# Editing a minibinder against a Cytophagales ferredoxin

The target is a ferredoxin from Cytophagales.

Target sequence: MENVIVITSLKDRSIIFSDNEESFLDIFKKEKIQWMNICGGKGKCTTCRMLVVNGSENISKPAEVEERFLFLNRLKPGERLACQAKPIKGRIEIKTPRDYKLPHINYSDD

Starting binder: GPDDPKYDTAAVKNLREMLKSMNYASLLFYKKVVLDHAGDLEPPEVEKKLLIIDRALAERARQ

Predicted starting complex, target first:
């Protein structure tokens, strides 16, 4: 099974990963992928959201902060925080939430 | 205030680098997101981010 992240909102940009305890946000930074975040990945805000299109079983369990934001209705089912979630194995498909798309980026699902 | 040395960190340098790729519209949008979510951050942290963003906006406006 190939370990791959596919970002469907960015022309199916594909990233091969290993299970090395990196968050999605850390991986995006290494790959020079621009992703909204205002707290710098500290789990204090919900601006680094990603929508999980497929492969949620291949992602780390929700962090306590993610469970709290779900309880408060600040995070929706099917959403994860890129700074907290870690890819574990297999194929994972995600996309950029509409409300956090950057105006200068040409997203493929517009 | 926002120029306090304890808020001039590696995270601030990373923010400046991220903002370099943003045009005027994206900087305005990023500023709106910071303001909308200001309650999640410490006030001096918000002020520092706004200072950085406003300087970037001024730089774009001079072009």
């Amino acid at each position: 099974m190939e370990n791959v992240i596919v970002i469907t909102s960015l022309k199916d940009r594909s990233i091969i990963f290993s299970d090395n305890e990196e968050s999605f946000l850390d991986i995006f930074k290494k790959e020079k992928i621009q992703w909204m975040n205002i707290c710098g990945g500290k789990g204090k805000c919900t601006t680094c959201r990603m929508l999980v299109v497929n492969g949620s079983e291949n992602i780390s369990k929700p962090a306590e902060v993610e469970e709290r934001f779900l309880f408060l209705n600040r995070l929706k089912p099917g959403e994860r925080l890129a700074c907290q979630a870690k890819p574990i194995k297999g194929r994972i498909e995600i996309k950029t939430p509409r409300d956090y798309k950057l105006p200068h980026i040409n997203y493929s699902d517009d | 205030g926002p120029d306090d040395p304890k808020y001039d960190t590696a995270a601030v340098k990373n923010l400046r680098e991220m903002l370099k790729s943003m045009n005027y519209a994206s900087l305005l949008f990023y500023k709106k997101v910071v303001l909308d979510h200001a309650g999640d951050l410490e006030p001096p942290e918000v002020e520092k981010k706004l200072l950085i963003i406003d300087r970037a906006l001024a730089e774009r406006a001079r072009q």

All structures and binding effects here are inferred by computation rather than measured.

## Trial 1: S26L and L41M

S26L and L41M are predicted to greatly destabilize the starting complex. The binder's S26, in helix 2, hydrogen bonds to the backbone and side chain of target H104, which a leucine side chain cannot do. Its loop residue L41 rests against target I38 and C39. The variant has no reliable modelled pose, and either edit could be responsible. The starting design remains the current lead.

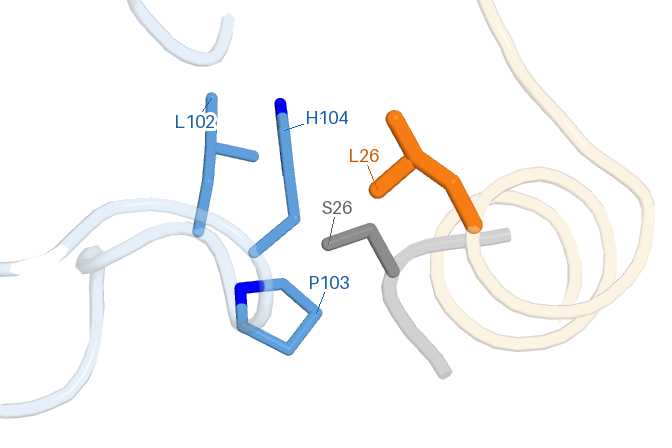
S26L beside target L102, P103 and H104, with the old side chain gray, the new one orange and target residues blue. Each close-up shows one of several predicted models, with close polar atoms joined by dashes; the description keeps to bonds found in a majority of the models.

## Trial 2: V34I and K49H

For V34I with K49H, the predicted effect on binding is roughly null. In helix 3, histidine preserves the lysine's hydrogen bond to the backbone of target I38, while in helix 2, isoleucine only grazes I38 where valine sat against it. Contacts gained in helix 1 may offset others lost at binder Y30, V33 and L41. Neither edit is kept.

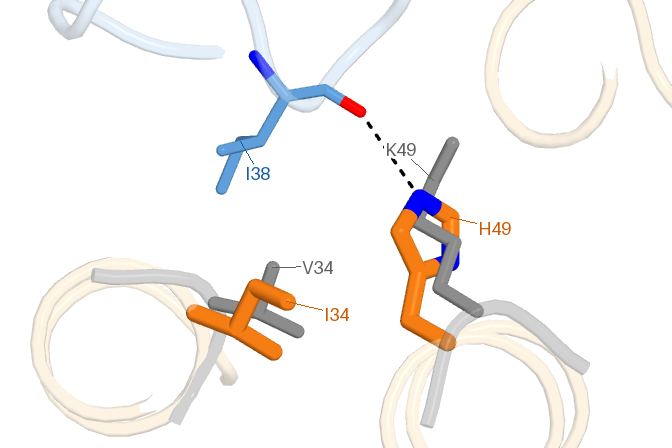
K49H and V34I around target I38.

## Trial 3: A10P and M22F

A10P and M22F, applied to this binder, yield tighter predicted binding. Loop residue M22 lay against target L102, and phenylalanine reaches both L102 and H104. Position 10, in helix 1, has no lasting target contact before or after. The broad aromatic ring is a plausible source of the gain, although the proline may contribute. This variant becomes the current lead.

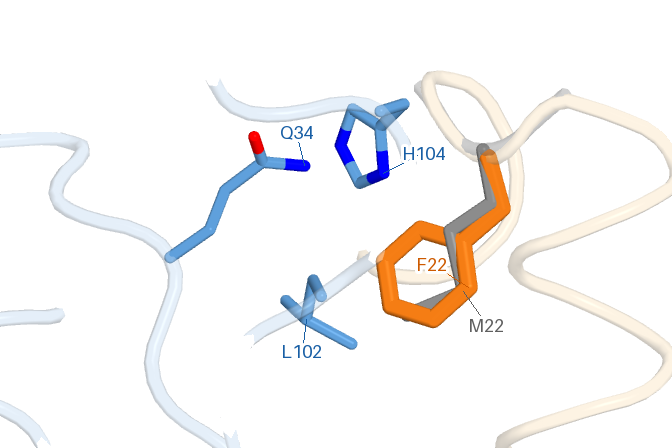
M22F with target Q34, L102 and H104.

## Trial 4: N23H and F29W

The verdict on N23H and F29W is sharply reduced predicted binding. The binder's loop residue N23 only brushes target H104, but F29 in helix 2 nestles among target M36, Y100 and P103. Tryptophan may be too large for that space, though the variant cannot be placed reliably and N23H could share the blame. Both edits are dropped.

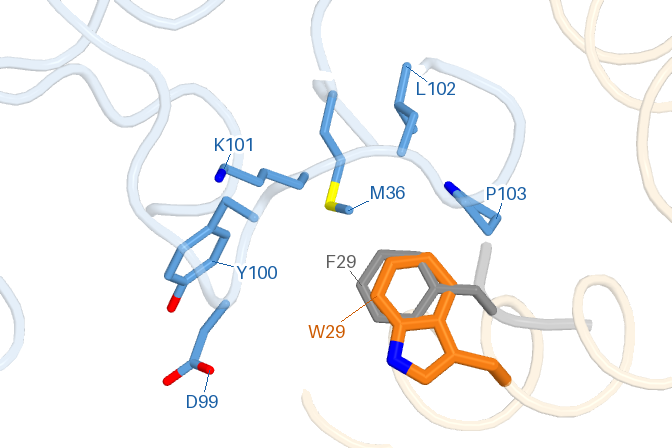
F29W among target residues including M36, Y100 and P103.

## Trial 5: S26D and L41Y

If we introduce S26D and L41Y, we see much looser predicted binding. Aspartate puts a charge where a small hydroxyl bonded to target H104, and tyrosine puts a bulky ring where leucine met target I38 and C39. No dependable pose emerges. As in trial 1, both positions change together, so their effects cannot be separated. The current lead stands.

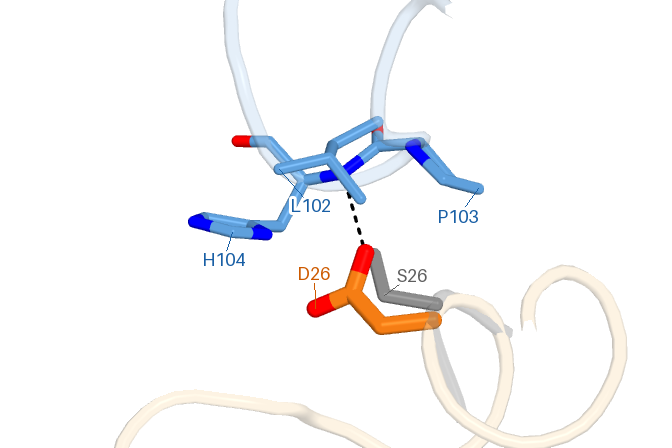
S26D next to target L102, P103 and H104.

## Trial 6: L15T and K49M

The computed outcome of L15T and K49M is a more stable complex. Position 49 trades its hydrogen bond to the backbone of target I38 for packing against that residue, a natural role for nonpolar methionine. Position 15 has no steady contact either way, yet its helix engages further: binder P10 meets target K42, A11 meets target C39, and N14 bonds to the backbone of target N37. Either edit may drive the gain, and both are carried forward.

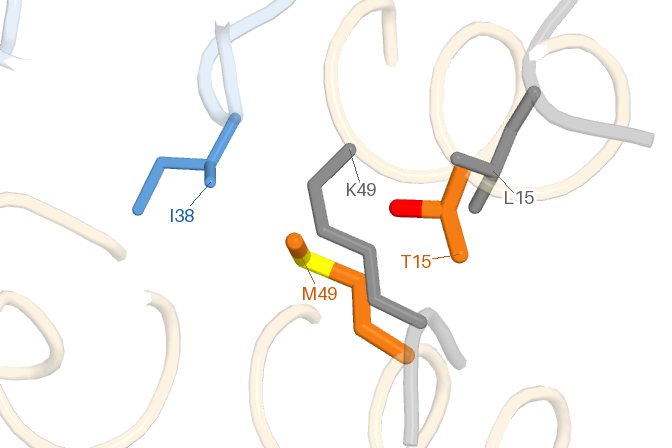
K49M and L15T, shown with target I38.

## Trial 7: F22N and M49K

The modelled effect of F22N with M49K is unfavorable. Asparagine finds a hydrogen bond to target Q34 but gives up the ring's contacts with L102 and H104. The restored lysine both touches target I38 and bonds to its backbone, so losing the ring seems the likelier cost. The current lead keeps F22 and M49.

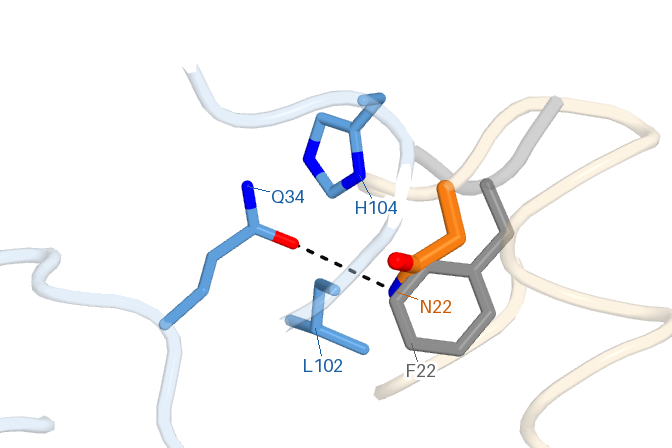
F22N near target Q34, L102 and H104.

## Trial 8: A11Q and D40N

Applied to the current lead, A11Q and D40N are expected to yield a far looser binder. D40, in helix 2, forms a salt bridge with target R74 and lies against K44 and C45. Asparagine is similar in size but neutral, loses the bridge and only skims the other two. Glutamine preserves position 11's contact with target C39, which casts suspicion on the missing charge, although binder M49 also loses target I38. Neither edit stays.

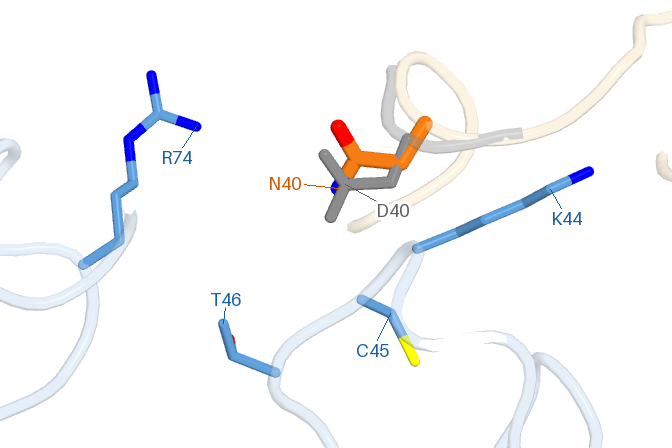
D40N with target K44, C45, T46 and R74.

## Trial 9: M18A and D40L

For M18A and D40L, the computed verdict is reduced binding. Shortening M18 in helix 1 removes its contacts with target M36 and N37. Leucine at 40 still meets target C45 but cannot pair with R74. Both losses plausibly matter, though this smaller setback suggests that the lost salt bridge alone does not explain trial 8. The current lead is unchanged.

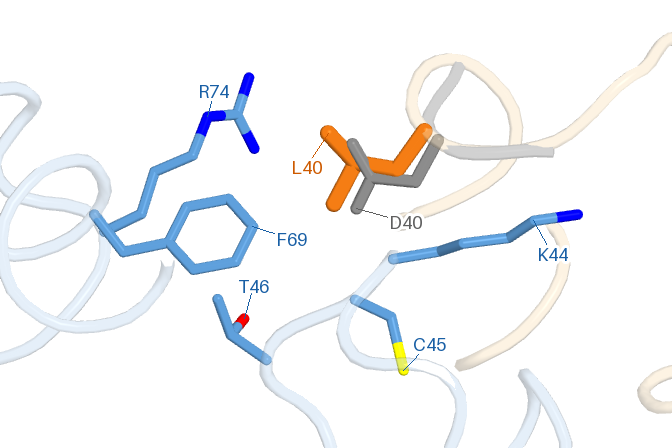
D40L among target K44, C45, T46, F69 and R74.

## Trial 10: A56L and L57I

With A56L and L57I introduced, predicted binding holds about steady. These helix 3 positions make no persistent target contact in either version, which probably explains their tolerance. Elsewhere, binder F29 picks up target L102 while M18 lets go of target N37. The edits are not retained.

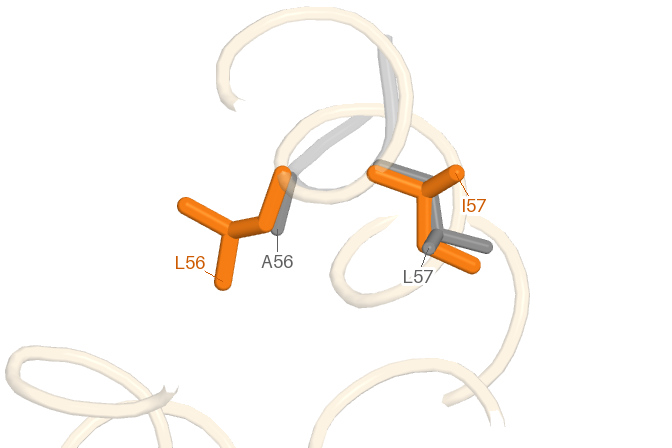
A56L and L57I, with no target residue close enough to draw.

## Trial 11: A11Q and N14D

A11Q and N14D destabilize the modelled complex. Glutamine adds a hydrogen bond to the backbone of target I38 and a contact with G40, and aspartate forms a salt bridge with target K29. However, the binder loses N14's hydrogen bonds to target N37, along with contacts from P10 and M18. The new interactions apparently fail to repay what helix 1 gives up, and the pair is discarded.

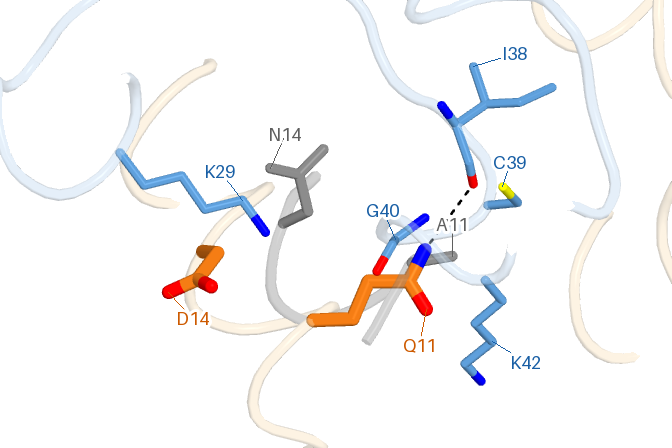
A11Q and N14D with target K29, I38, C39, G40 and K42, the old binder overlaid on the new pose.

## Trial 12: M18R and A25G

M18R with A25G has an unfavorable predicted effect on binding. Arginine bonds to the backbone of target W35 but abandons methionine's packing against M36 and N37. In helix 2, glycine removes the methyl group that rested on target P103 and may also make the helix floppier. Both edits sacrifice nonpolar contact, a likely cost, and neither is adopted.

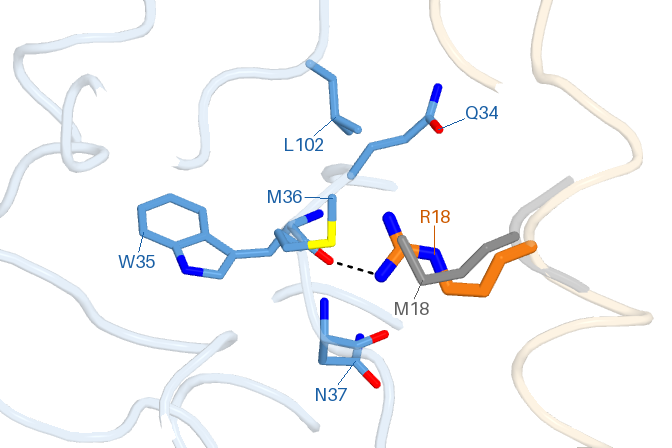
M18R beside target Q34, W35, M36, N37 and L102.

## Trial 13: N23I and V34E

N23I and V34E yield a much looser binder in the prediction. Glutamate puts a charge where valine touched the hydrophobic side chain of target I38, and shielding a charge from water is costly. That explanation is tentative, since there is no trustworthy pose and N23, despite its slight contact with target H104, was also replaced in trial 4's large setback. The current lead stays.

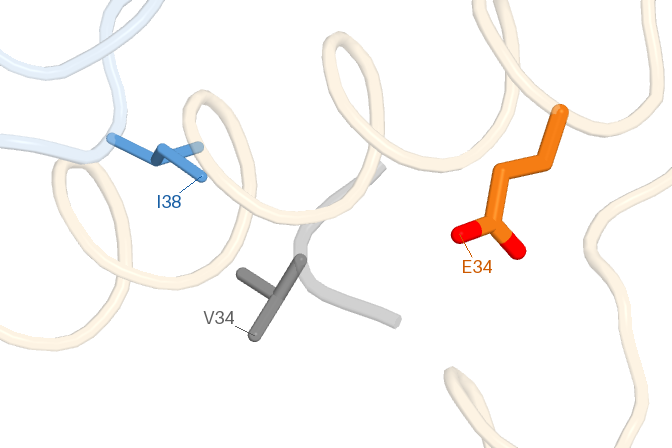
V34E beside target I38, with the variant overlaid on the earlier design's pose.

## Trial 14: A11S and S21E

The verdict on A11S and S21E is essentially unchanged predicted binding. Serine, nearly as small as alanine, maintains the contact with target C39. Farther along helix 1, glutamate leans on target Q34 where S21 made a hydrogen bond, suggesting that this bond is replaceable. The current lead retains A11 and S21.

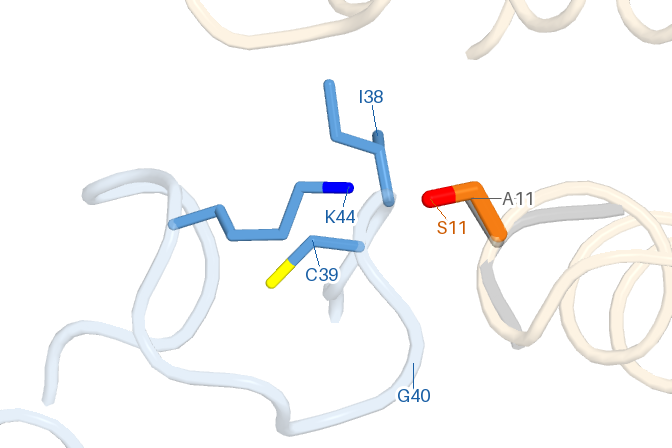
A11S with target I38, C39, G40 and K44.

## Trial 15: L27A and E47A

If we introduce L27A and E47A, we see tighter computed binding. Neither position 27 in helix 2 nor 47 in helix 3 steadily touches the target, before or after. Binder M18 even loses target N37, and D40 loses target K44, so the contacts do not explain the gain. Both alanines join the current lead.

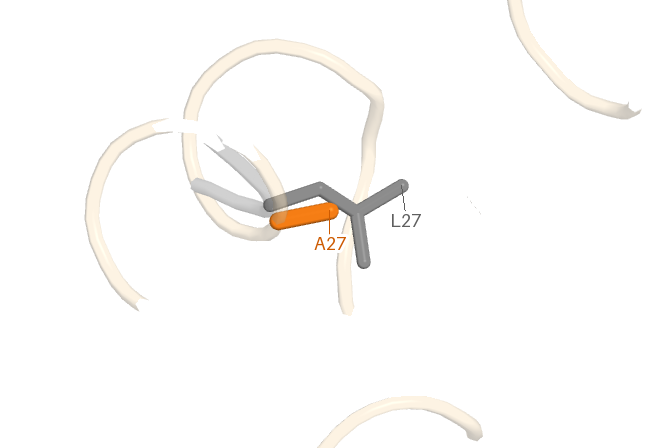
L27A, with no target residue near enough to show.

## Trial 16: F22T and E45A

The predicted outcome of F22T and E45A is a less stable complex. Threonine only grazes target Q34 and H104, where phenylalanine covered L102 and H104. Alanine removes the salt bridge from E45 in helix 3 to target K44. Binder E42 takes over that bridge and M18 reaches target L102, but these adjustments seem insufficient. Both edits are set aside.

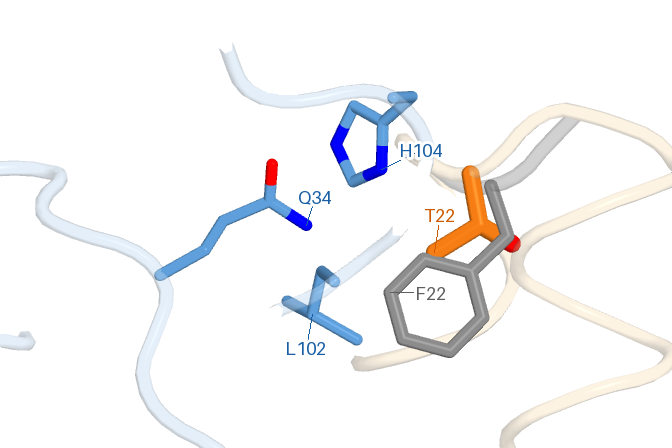
F22T alongside target Q34, L102 and H104.

## Trial 17: F22P and E45K

For F22P with E45K, the expected effect on binding is strongly unfavorable. Proline makes no lasting target contact, and lysine places a positive charge near target K44, turning attraction into repulsion. Binder S21 also loses its hydrogen bond to target Q34. The repulsion, a loop constrained by proline, or both could explain a larger drop than in trial 16. The current lead holds.

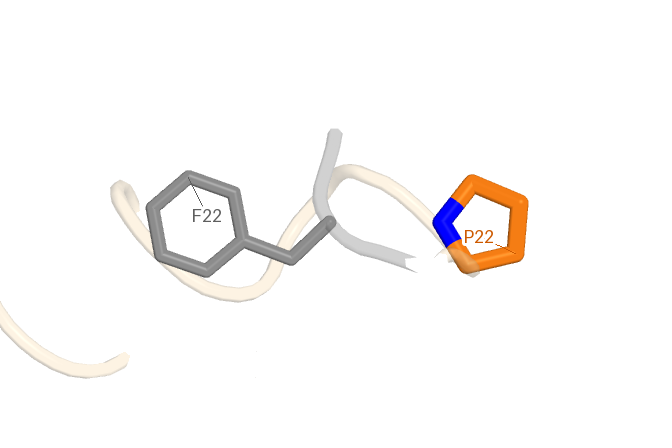
F22P with the old binder overlaid on the new pose and no target residue close enough to draw.

## Trial 18: A25K and A47R

A25K and A47R yield a binder predicted to be about equivalent to the current lead. Lysine still rests on target P103, probably through the nonpolar part of its side chain, and position 47 still has no steady target contact. Neither edit is carried forward.

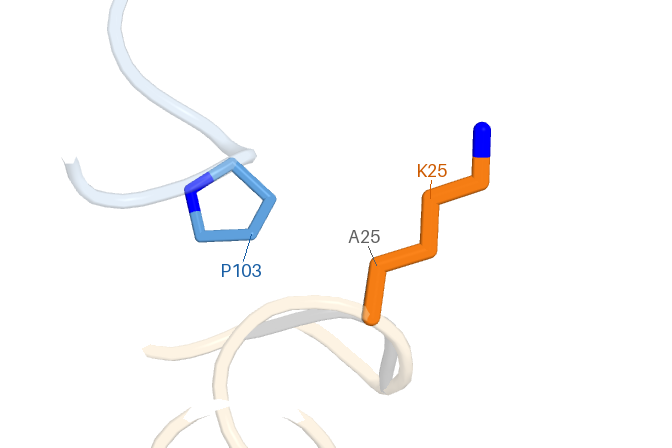
A25K against target P103.

## The final design: A10P, L15T, M22F, L27A, E47A and K49M

The best design comes from trial 15 and includes the edits from trials 3 and 6. It is predicted to bind far better than the start, with a confidently modelled interface.

Final sequence: GPDDPKYDTPAVKNTREMLKSFNYASALFYKKVVLDHAGDLEPPEVAKMLLIIDRALAERARQ

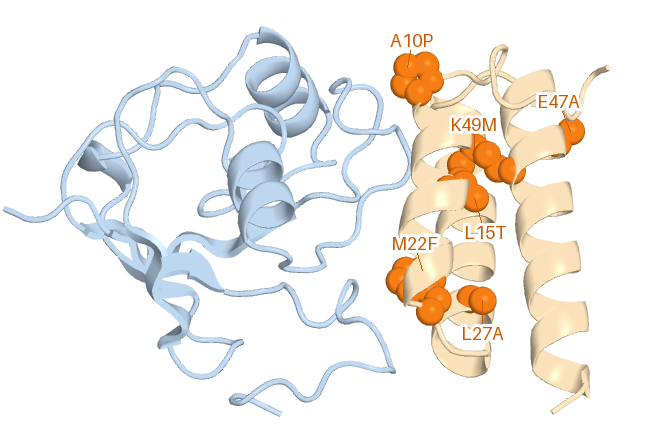
The final complex, with the target pale blue, the binder pale orange and side chains that differ from the start as orange spheres.

## What this target wants from a binder

The predictions favor a largely hydrophobic core carried by helix 2. Binder F29, Y30, V33, V34 and H37 cover target M36, I38, T47, Y100 and P103, with Y30 and H37 adding hydrogen bonds. Around them, the favored binder residues are aromatic F22 against target L102 and H104, nonpolar M18 against target M36, and L41 and M49 against target I38.

The preferred polar contacts are specific. Acidic D40 and E45 on the binder pair with target R74 and K44, while its neutral S26 and N14 hydrogen bond to target H104 and N37. Binder positions 21, 56 and 57 appear more forgiving, as does 11 with a small residue and 25 with one that reaches target P103.

Because edits came in pairs, blame for any single one is an inference. Still, the predictions favor keeping the ring at binder position 22, the acids at 40 and 45, and the asparagines at 14 and 23. They argue against extra bulk at 29, a charge at 18 or 34, and replacing S26 and L41 together.